# Fitting an antibody to an acidic face of ribosomal protein eS6

A surface rich in aspartate and glutamate is awkward to bind. Its carboxylates are well solvated, and a binder that covers them must replace the displaced water with hydrogen bonds or opposite charges. This was the problem posed by small ribosomal subunit protein eS6 from an unclassified member of the Halobacteriales.

Target sequence: MAEFQIVVGDPSDGTTYQLEIDGQDANRFIGRSLGEEVDGDAIGLSGATLELTGGSDTAGRPMRADVHSPDTESILVTGGTGYQPARDGERSRVTVRGAEISDETRQINVKVASDDVDVAAVLGDGDDGSDDE

Starting antibody Fv: VH: EVQLQESGPSLVKPSQTLSLTCSVTGDSAFRKEWSWIRKFPGNKLEYMGYIEFNGRSSYHPSLKSRISITRDTSKNQYYLQLNSVTTEDTATYYCARQSSNYWGQGTSVTVSS VL: DIVLTQSPATLSVTPGDSVSLSCRASQSVNFFLHWYQQKSHESPRLLIKYFWKLASGIPSRFSGSGSGTDFTLSINSVETEDFGMYFCQQSDDDSLTFGGGTKLEIK

Co-folded model of the target and the binder:
Amino acid sequence: MAEFQIVVGDPSDGTTYQLEIDGQDANRFIGRSLGEEVDGDAIGLSGATLELTGGSDTAGRPMRADVHSPDTESILVTGGTGYQPARDGERSRVTVRGAEISDETRQINVKVASDDVDVAAVLGDGDDGSDDE
Amino acid sequence: EVQLQESGPSLVKPSQTLSLTCSVTGDSAFRKEWSWIRKFPGNKLEYMGYIEFNGRSSYHPSLKSRISITRDTSKNQYYLQLNSVTTEDTATYYCARQSSNYWGQGTSVTVSS
Amino acid sequence: DIVLTQSPATLSVTPGDSVSLSCRASQSVNFFLHWYQQKSHESPRLLIKYFWKLASGIPSRFSGSGSGTDFTLSINSVETEDFGMYFCQQSDDDSLTFGGGTKLEIK
Repeated sequence: MAEFQIVVGDPSDGTTYQLEIDGQDANRFIGRSLGEEVDGDAIGLSGATLELTGGSDTAGRPMRADVHSPDTESILVTGGTGYQPARDGERSRVTVRGAEISDETRQINVKVASDDVDVAAVLGDGDDGSDDE
Repeated sequence: EVQLQESGPSLVKPSQTLSLTCSVTGDSAFRKEWSWIRKFPGNKLEYMGYIEFNGRSSYHPSLKSRISITRDTSKNQYYLQLNSVTTEDTATYYCARQSSNYWGQGTSVTVSS
Repeated sequence: DIVLTQSPATLSVTPGDSVSLSCRASQSVNFFLHWYQQKSHESPRLLIKYFWKLASGIPSRFSGSGSGTDFTLSINSVETEDFGMYFCQQSDDDSLTFGGGTKLEIK
């Protein structure tokens, strides 16, 4: 079933966390699009709200917020995600992933939209539970 | 490689509490979802519940009043407690990380006088 | 509760036959429908995720189709290793309900 790598940005201090989720936690993201919010319960941040800011699929293709689809599309771009032009205004055709999360998504970038939650206490360096002997 | 092993009594009397342990070896269980599933005589599967990354549990509505799923991350163990059992709770019990297709071998529990 | 009704309850076939197993949901589960196989004395194994997608390591003779409330597992040219129980499961809500199962047995 779906398994995502979640990259969590905490805007209050600029810290970034990485975790993997599966099961019903992952299902809470499926069908959401970039720019939308998801309940922080999905990653253990009860009471927080997460904003979807970016991501990539299993082949590494970047997601674009302006492509309203769960599928890949080939688009002409002048810049932004997935393209760095050789000259100003030069366009290129690139394949990108649409903005909607699916089971073909691999990485989801989120930011914490609420600062009422101690993000470090929940997501900090205790990822296997063996460090507190 | 992740390995799961269920342990507990094979026989429990009616009205008692069934307690099972799932021991996980291999990869860390932290930040992952873990489930208990049972198979009844007659090959019916029932999803009993799971424990989330933050230690919060979610249960099938039909069991909510008598089930508890907990964990001890320092021991890499997951626990099922089912209160007030009847003969209808006779089943093979599995612990699983269902989304990643990791299952224990199952443990057979009989509820009988 | 979301109820999943599988039919037939038992399906007797000869190796080489092609078969279809049905799963009907009491309400829409969108695409959150999965298929498991359980052979005698084994734990369940994920076959199909999200109604149509093969799980890792599953042979291509297995396929899934359907929509919303009506789902089908198809096995093209059944092999002797395929006999056993087949379950659908929904993950649209947190009850994670299984269907009643279909037994695939040798004729």

Every structure and binding outcome here was computed, not measured. The prefixes H: and L: mark the antibody's heavy and light chains, and target residues have no prefix. Numbering runs sequentially along each chain. Each design was made from the best one so far, the working design, and compared with it.

1. Mutating L:Phe32 to Ala and L:Tyr50 to Trp was predicted to destabilize the complex severely. The original rings, in CDR-L1 and CDR-L2, both lay against Ile30 and contacted Asn27. The variant had no reliable placement on the target. Alanine probably removed packing, and tryptophan could not reproduce the tyrosine hydroxyl, but their effects could not be separated.

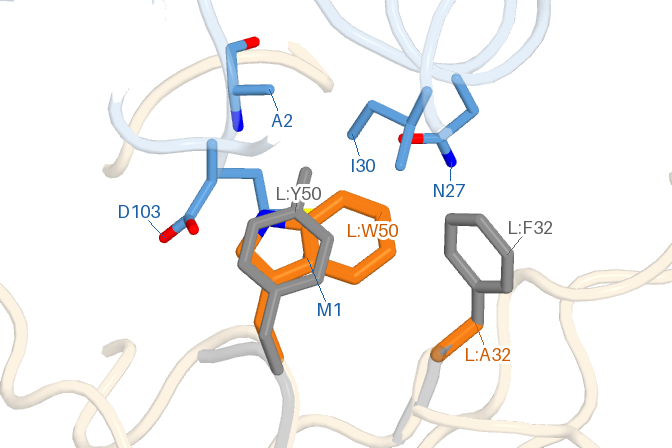
L:Phe32 to Ala and L:Tyr50 to Trp, overlaid on the earlier pose near Met1, Asn27, Ile30 and Asp103, with old side chains gray, new ones orange and target residues blue. Dashes in these pictures mark polar contacts in a single prediction; only those that persist from model to model count as bonds in the text.

2. Changing L:Leu96 to Asp in CDR-L3 was predicted to diminish binding sharply. Leucine had rested against Gln24 on a target helix, and no dependable complex emerged with aspartate. A shorter, charged side chain would plausibly lose that packing and be costly to bury.

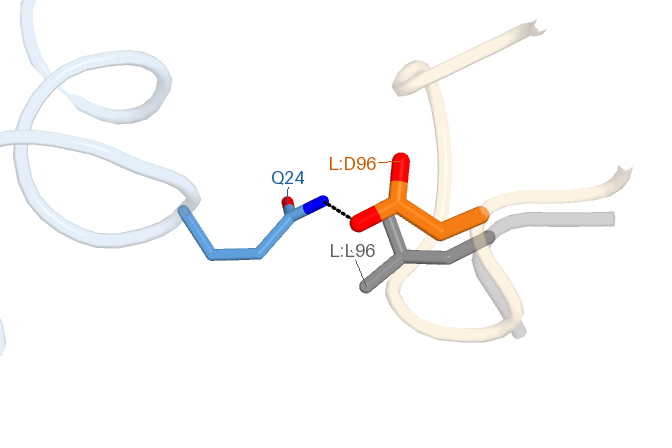
L:Leu96 to Asp beside Gln24.

3. The pair H:Glu33 to Asp and H:Arg97 to Ser came out far behind in the prediction. H:Glu33 in CDR-H1 had hydrogen-bonded to the Gln24 backbone, while H:Arg97 in CDR-H3 had formed a salt bridge with Glu3. Shorter reach or lost positive charge could have been responsible, though the new pose was too uncertain to tell.

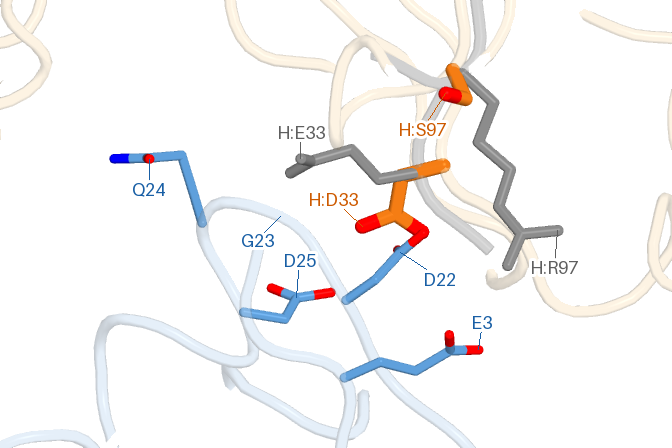
H:Glu33 to Asp and H:Arg97 to Ser, overlaid on the earlier pose near Glu3 and Asp22 through Asp25.

4. Replacing L:Asp94 with Ser was predicted to be highly damaging. This CDR-L3 aspartate had hydrogen-bonded to Gln24, and the variant found no convincing pose. Even against an acidic protein, a carboxylate with a suitable partner appeared worth keeping.

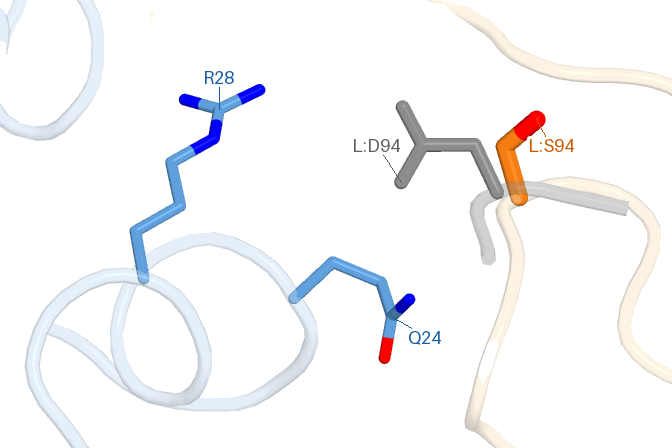
L:Asp94 to Ser with Gln24 and Arg28.

5. With L:Tyr50 mutated to Ser, the antibody was predicted to bind far worse. Tyrosine had touched Met1, Ile30 and Asp103 while hydrogen-bonding to Asn27 and the Ala2 backbone. The variant could not be placed reliably. Serine kept a hydroxyl but presumably lacked the bulk and reach to do the same work.

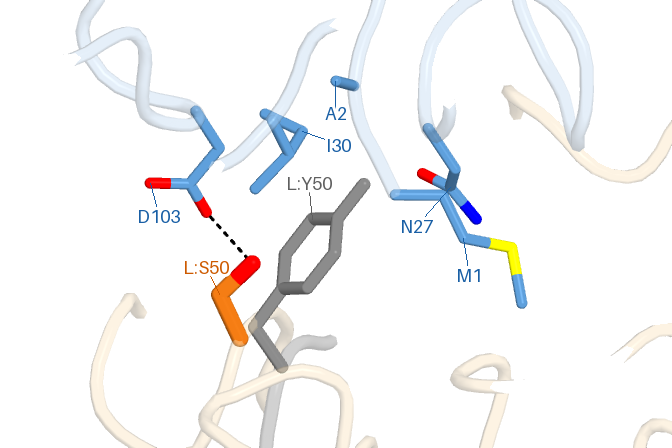
L:Tyr50 to Ser among Met1, Ala2, Asn27, Ile30 and Asp103.

6. Mutating H:Phe30 to Asn and H:Lys32 to His, both in CDR-H1, was predicted to destabilize the complex greatly. Phenylalanine had made no consistent contact, whereas lysine had formed salt bridges with Glu3 and Glu20 on the target's strands. Those bridges may have mattered in this background, but no trustworthy pose was available to confirm it. The starting antibody remained the working design.

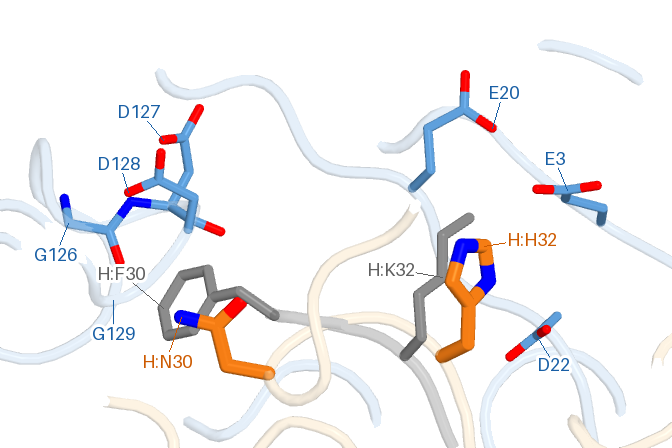
H:Phe30 to Asn and H:Lys32 to His, overlaid on the earlier pose near Glu3, Glu20, Asp22 and Gly126 through Gly129.

7. Combining H:Ala29 to Gly with H:Phe30 to Asn was predicted to boost binding, and this became the working design. Neither position touched the target steadily before or after, and contacts from H:Asn54 to Gly44 and from L:Leu46 to Met1 faded. The contacts did not explain the gain, although glycine and asparagine might have eased the shape of CDR-H1.

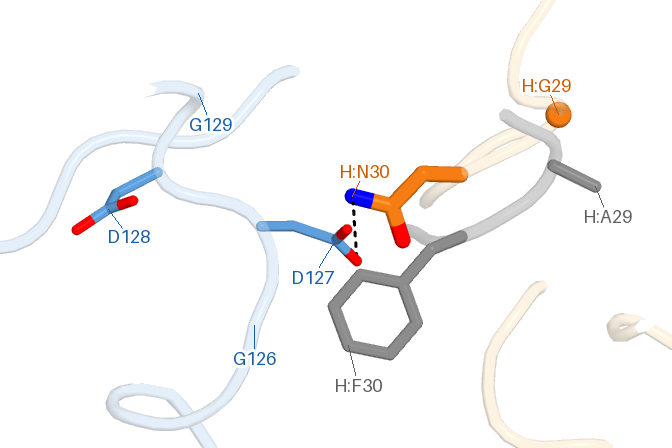
H:Ala29 to Gly and H:Phe30 to Asn with Gly126 through Gly129.

8. In CDR-H2, H:Glu52 to Asn and H:Asn54 to Phe were together predicted to stabilize the complex, and both were kept. Glutamate had held its negative charge near Asp25, whereas the neutral amide hydrogen-bonded to it. At H:54, asparagine had only grazed Gly44, but phenylalanine settled against Leu19, Ile43 and Gly44. Neighboring H:Phe53 also gained contact with Leu19, and H:Glu33 no longer sat close to Asp25. Reduced repulsion and added hydrophobic burial were both plausible contributors.

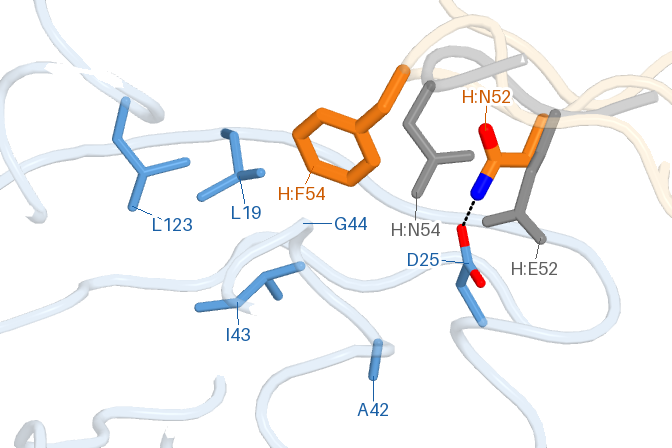
H:Glu52 to Asn and H:Asn54 to Phe near Leu19, Asp25, Ile43 and Gly44.

9. Changing H:Asn52 to Gln and H:Ser99 to Pro was predicted to diminish binding greatly. Glutamine preserved the hydrogen bond to Asp25. Proline in CDR-H3 lay against Met1 and Asp22 but lost serine's hydrogen bonds to Asp22 and the Met1 backbone. Having neither a hydroxyl nor a backbone NH, it was the likelier cause, though it was not tested alone.

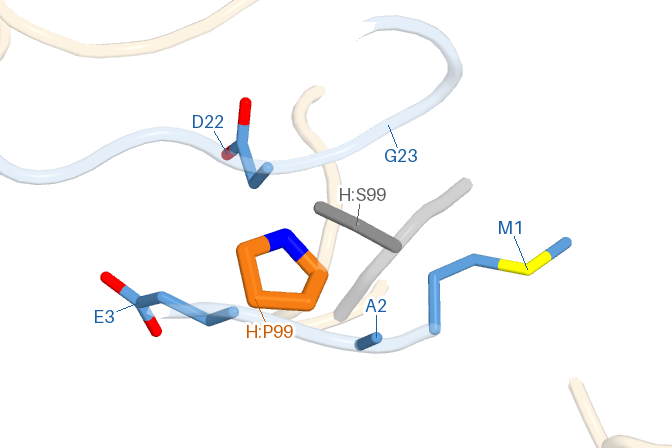
H:Ser99 to Pro with Met1, Ala2, Glu3, Asp22 and Gly23.

10. Trimming H:Gln98 to Ala was predicted to be tolerated, with no real gain, and was not kept. Both residues merely brushed Met1, suggesting that this CDR-H3 side chain contributed little to the interface.

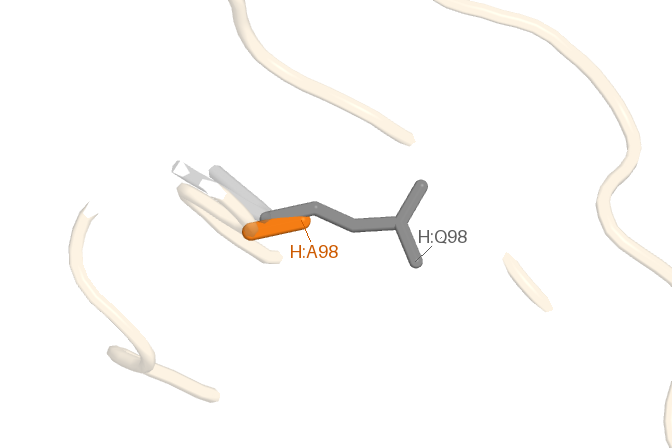
H:Gln98 to Ala, with no target residue near enough to draw.

11. Mutating L:Ser91 to Thr came out level in the prediction, leaving the working design unchanged. This CDR-L3 position kept its backbone hydrogen bond to Gln24 but lost its bond to Asn27, and a salt bridge between L:Lys49 and Asp103 also disappeared. The backbone interaction, available to either residue, may have mattered more.

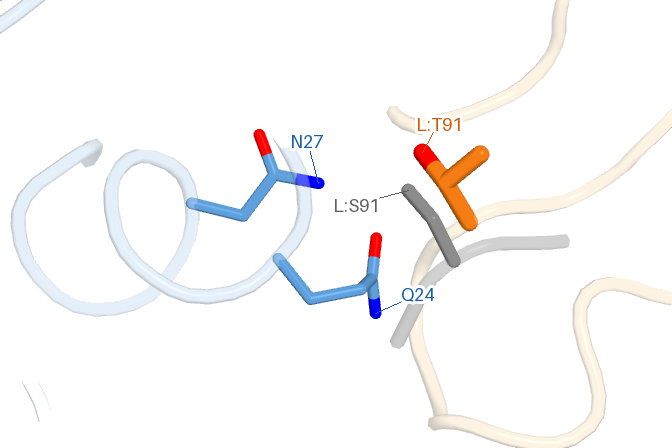
L:Ser91 to Thr beside Gln24 and Asn27.

12. Replacing H:Phe53 with Lys was predicted to be advantageous, and the mutation joined the working design. The CDR-H2 ring had touched Leu19, whereas lysine lay along both Leu19 and Glu20. Its methylene chain could supply packing while its charge probably suited the acidic surroundings, although no salt bridge appeared.

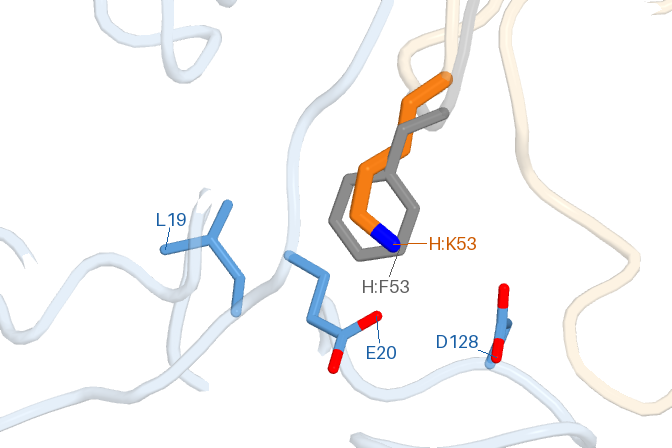
H:Phe53 to Lys near Leu19, Glu20 and Asp128.

13. With H:Lys32 changed to His and H:Gln98 to Ala, the design was predicted to bind about equally well, and was set aside. Histidine gave up the salt bridges to Glu3 and Glu20 but hydrogen-bonded to Asp22, while alanine stayed peripheral. New hydrogen bonds from H:Tyr50 to Arg28 and from H:Lys53 to the Glu20 backbone may have compensated. The same histidine had appeared in design 6, so its effect seemed to depend on the surrounding sequence.

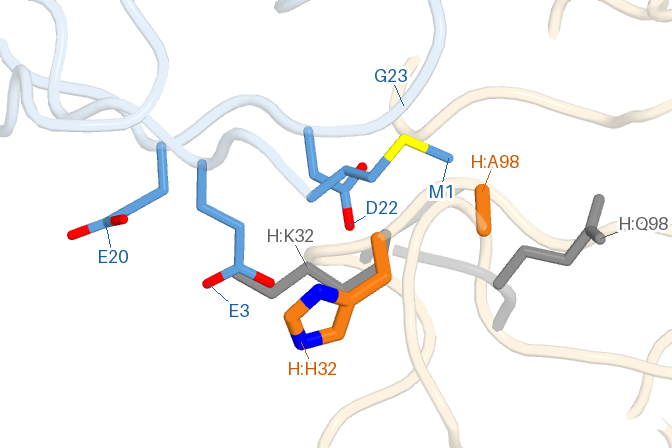
H:Lys32 to His and H:Gln98 to Ala with Met1, Glu3, Glu20, Asp22 and Gly23.

14. Pairing L:Ser91 to Thr with L:Leu96 to Ile was predicted to leave binding essentially unchanged, and neither was adopted. Threonine retained the bonds to both Gln24 and Asn27 this time, and isoleucine took over leucine's contact with Gln24. Set beside design 2, this suggested that L:96 needed nonpolar bulk more than one exact shape.

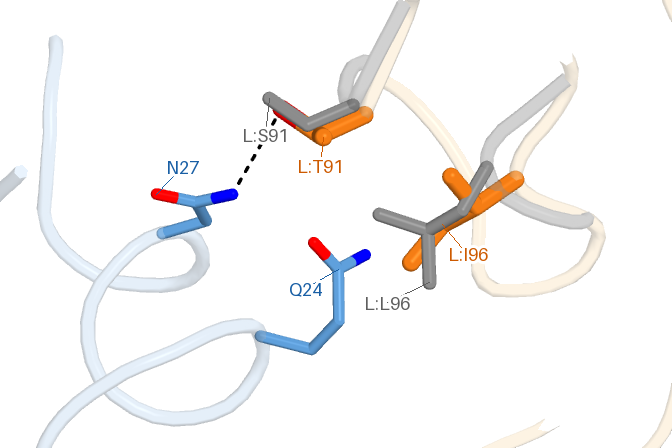
L:Ser91 to Thr and L:Leu96 to Ile beside Gln24 and Asn27.

15. Mutating H:Gly29 to Trp and H:Arg31 to Ser came out behind in the prediction, and both were dropped. H:29 still made no lasting contact. Arginine had skimmed Asp128 and Ser130, while serine only brushed Glu20 and Asp22. Elsewhere, H:Glu33 approached the like charges of Asp22 and Asp25, H:Lys53 lost its packing, and H:Ser99 lost its backbone bond to Met1. The altered CDR-H1 may therefore have disturbed the fit indirectly.

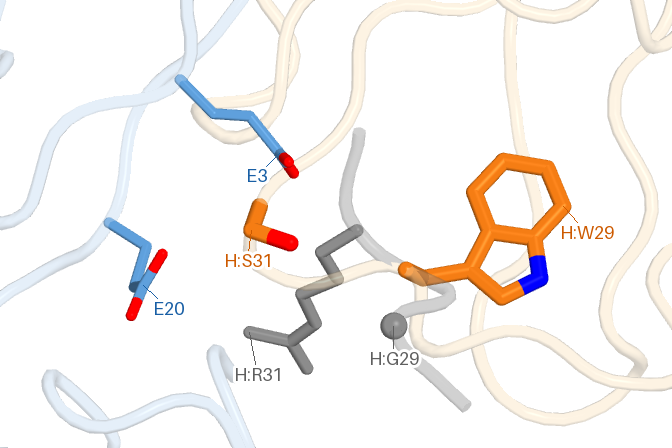
H:Gly29 to Trp and H:Arg31 to Ser near Glu3 and Glu20, with the old binder overlaid on the new pose.

Design 12 was the best overall and was predicted to bind far better than the starting antibody, with a confidently modelled interface. It carried H:Ala29 to Gly, H:Phe30 to Asn, H:Glu52 to Asn, H:Phe53 to Lys and H:Asn54 to Phe.

Final sequence: VH: EVQLQESGPSLVKPSQTLSLTCSVTGDSGNRKEWSWIRKFPGNKLEYMGYINKFGRSSYHPSLKSRISITRDTSKNQYYLQLNSVTTEDTATYYCARQSSNYWGQGTSVTVSS VL: DIVLTQSPATLSVTPGDSVSLSCRASQSVNFFLHWYQQKSHESPRLLIKYFWKLASGIPSRFSGSGSGTDFTLSINSVETEDFGMYFCQQSDDDSLTFGGGTKLEIK

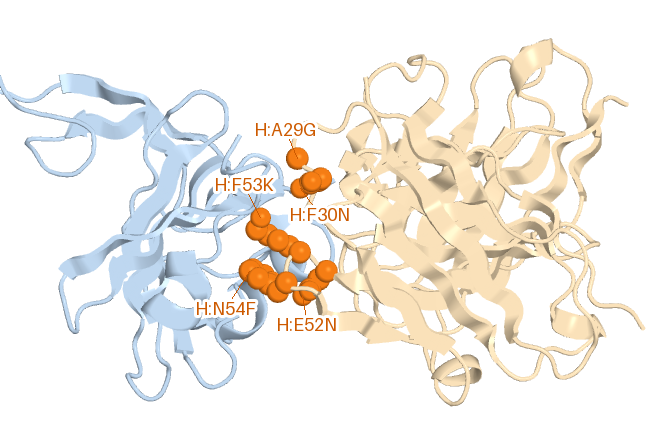
The final complex, with the target pale blue, the antibody pale orange and side chains that differ from the start as orange spheres.

In the light chain, the predictions favored keeping the aromatic rings of L:Tyr50 and L:Phe32 against Asn27 and Ile30, with the clearest evidence for the tyrosine. Around Gln24, they favored the hydrogen-bonding L:Asp94 and an aliphatic residue at L:96. Lysines at L:49 and L:53 met the acidic loop bearing Asp103.

In the heavy chain, they favored a neutral amide at H:52 facing Asp25, together with a hydrophobic ring at H:54 over Leu19 and Ile43, and a lysine at H:53 beside Glu20. H:Ser99 supplied hydrogen bonds to Met1 and Asp22, H:32 offered a polar partner to the acidic strands, and glycine with asparagine suited H:29 and H:30. The changes to avoid were serine at L:50 or L:94, aspartate at L:96 and, less certainly, proline at H:99, bulk at H:29 or a carboxylate crowding Asp25.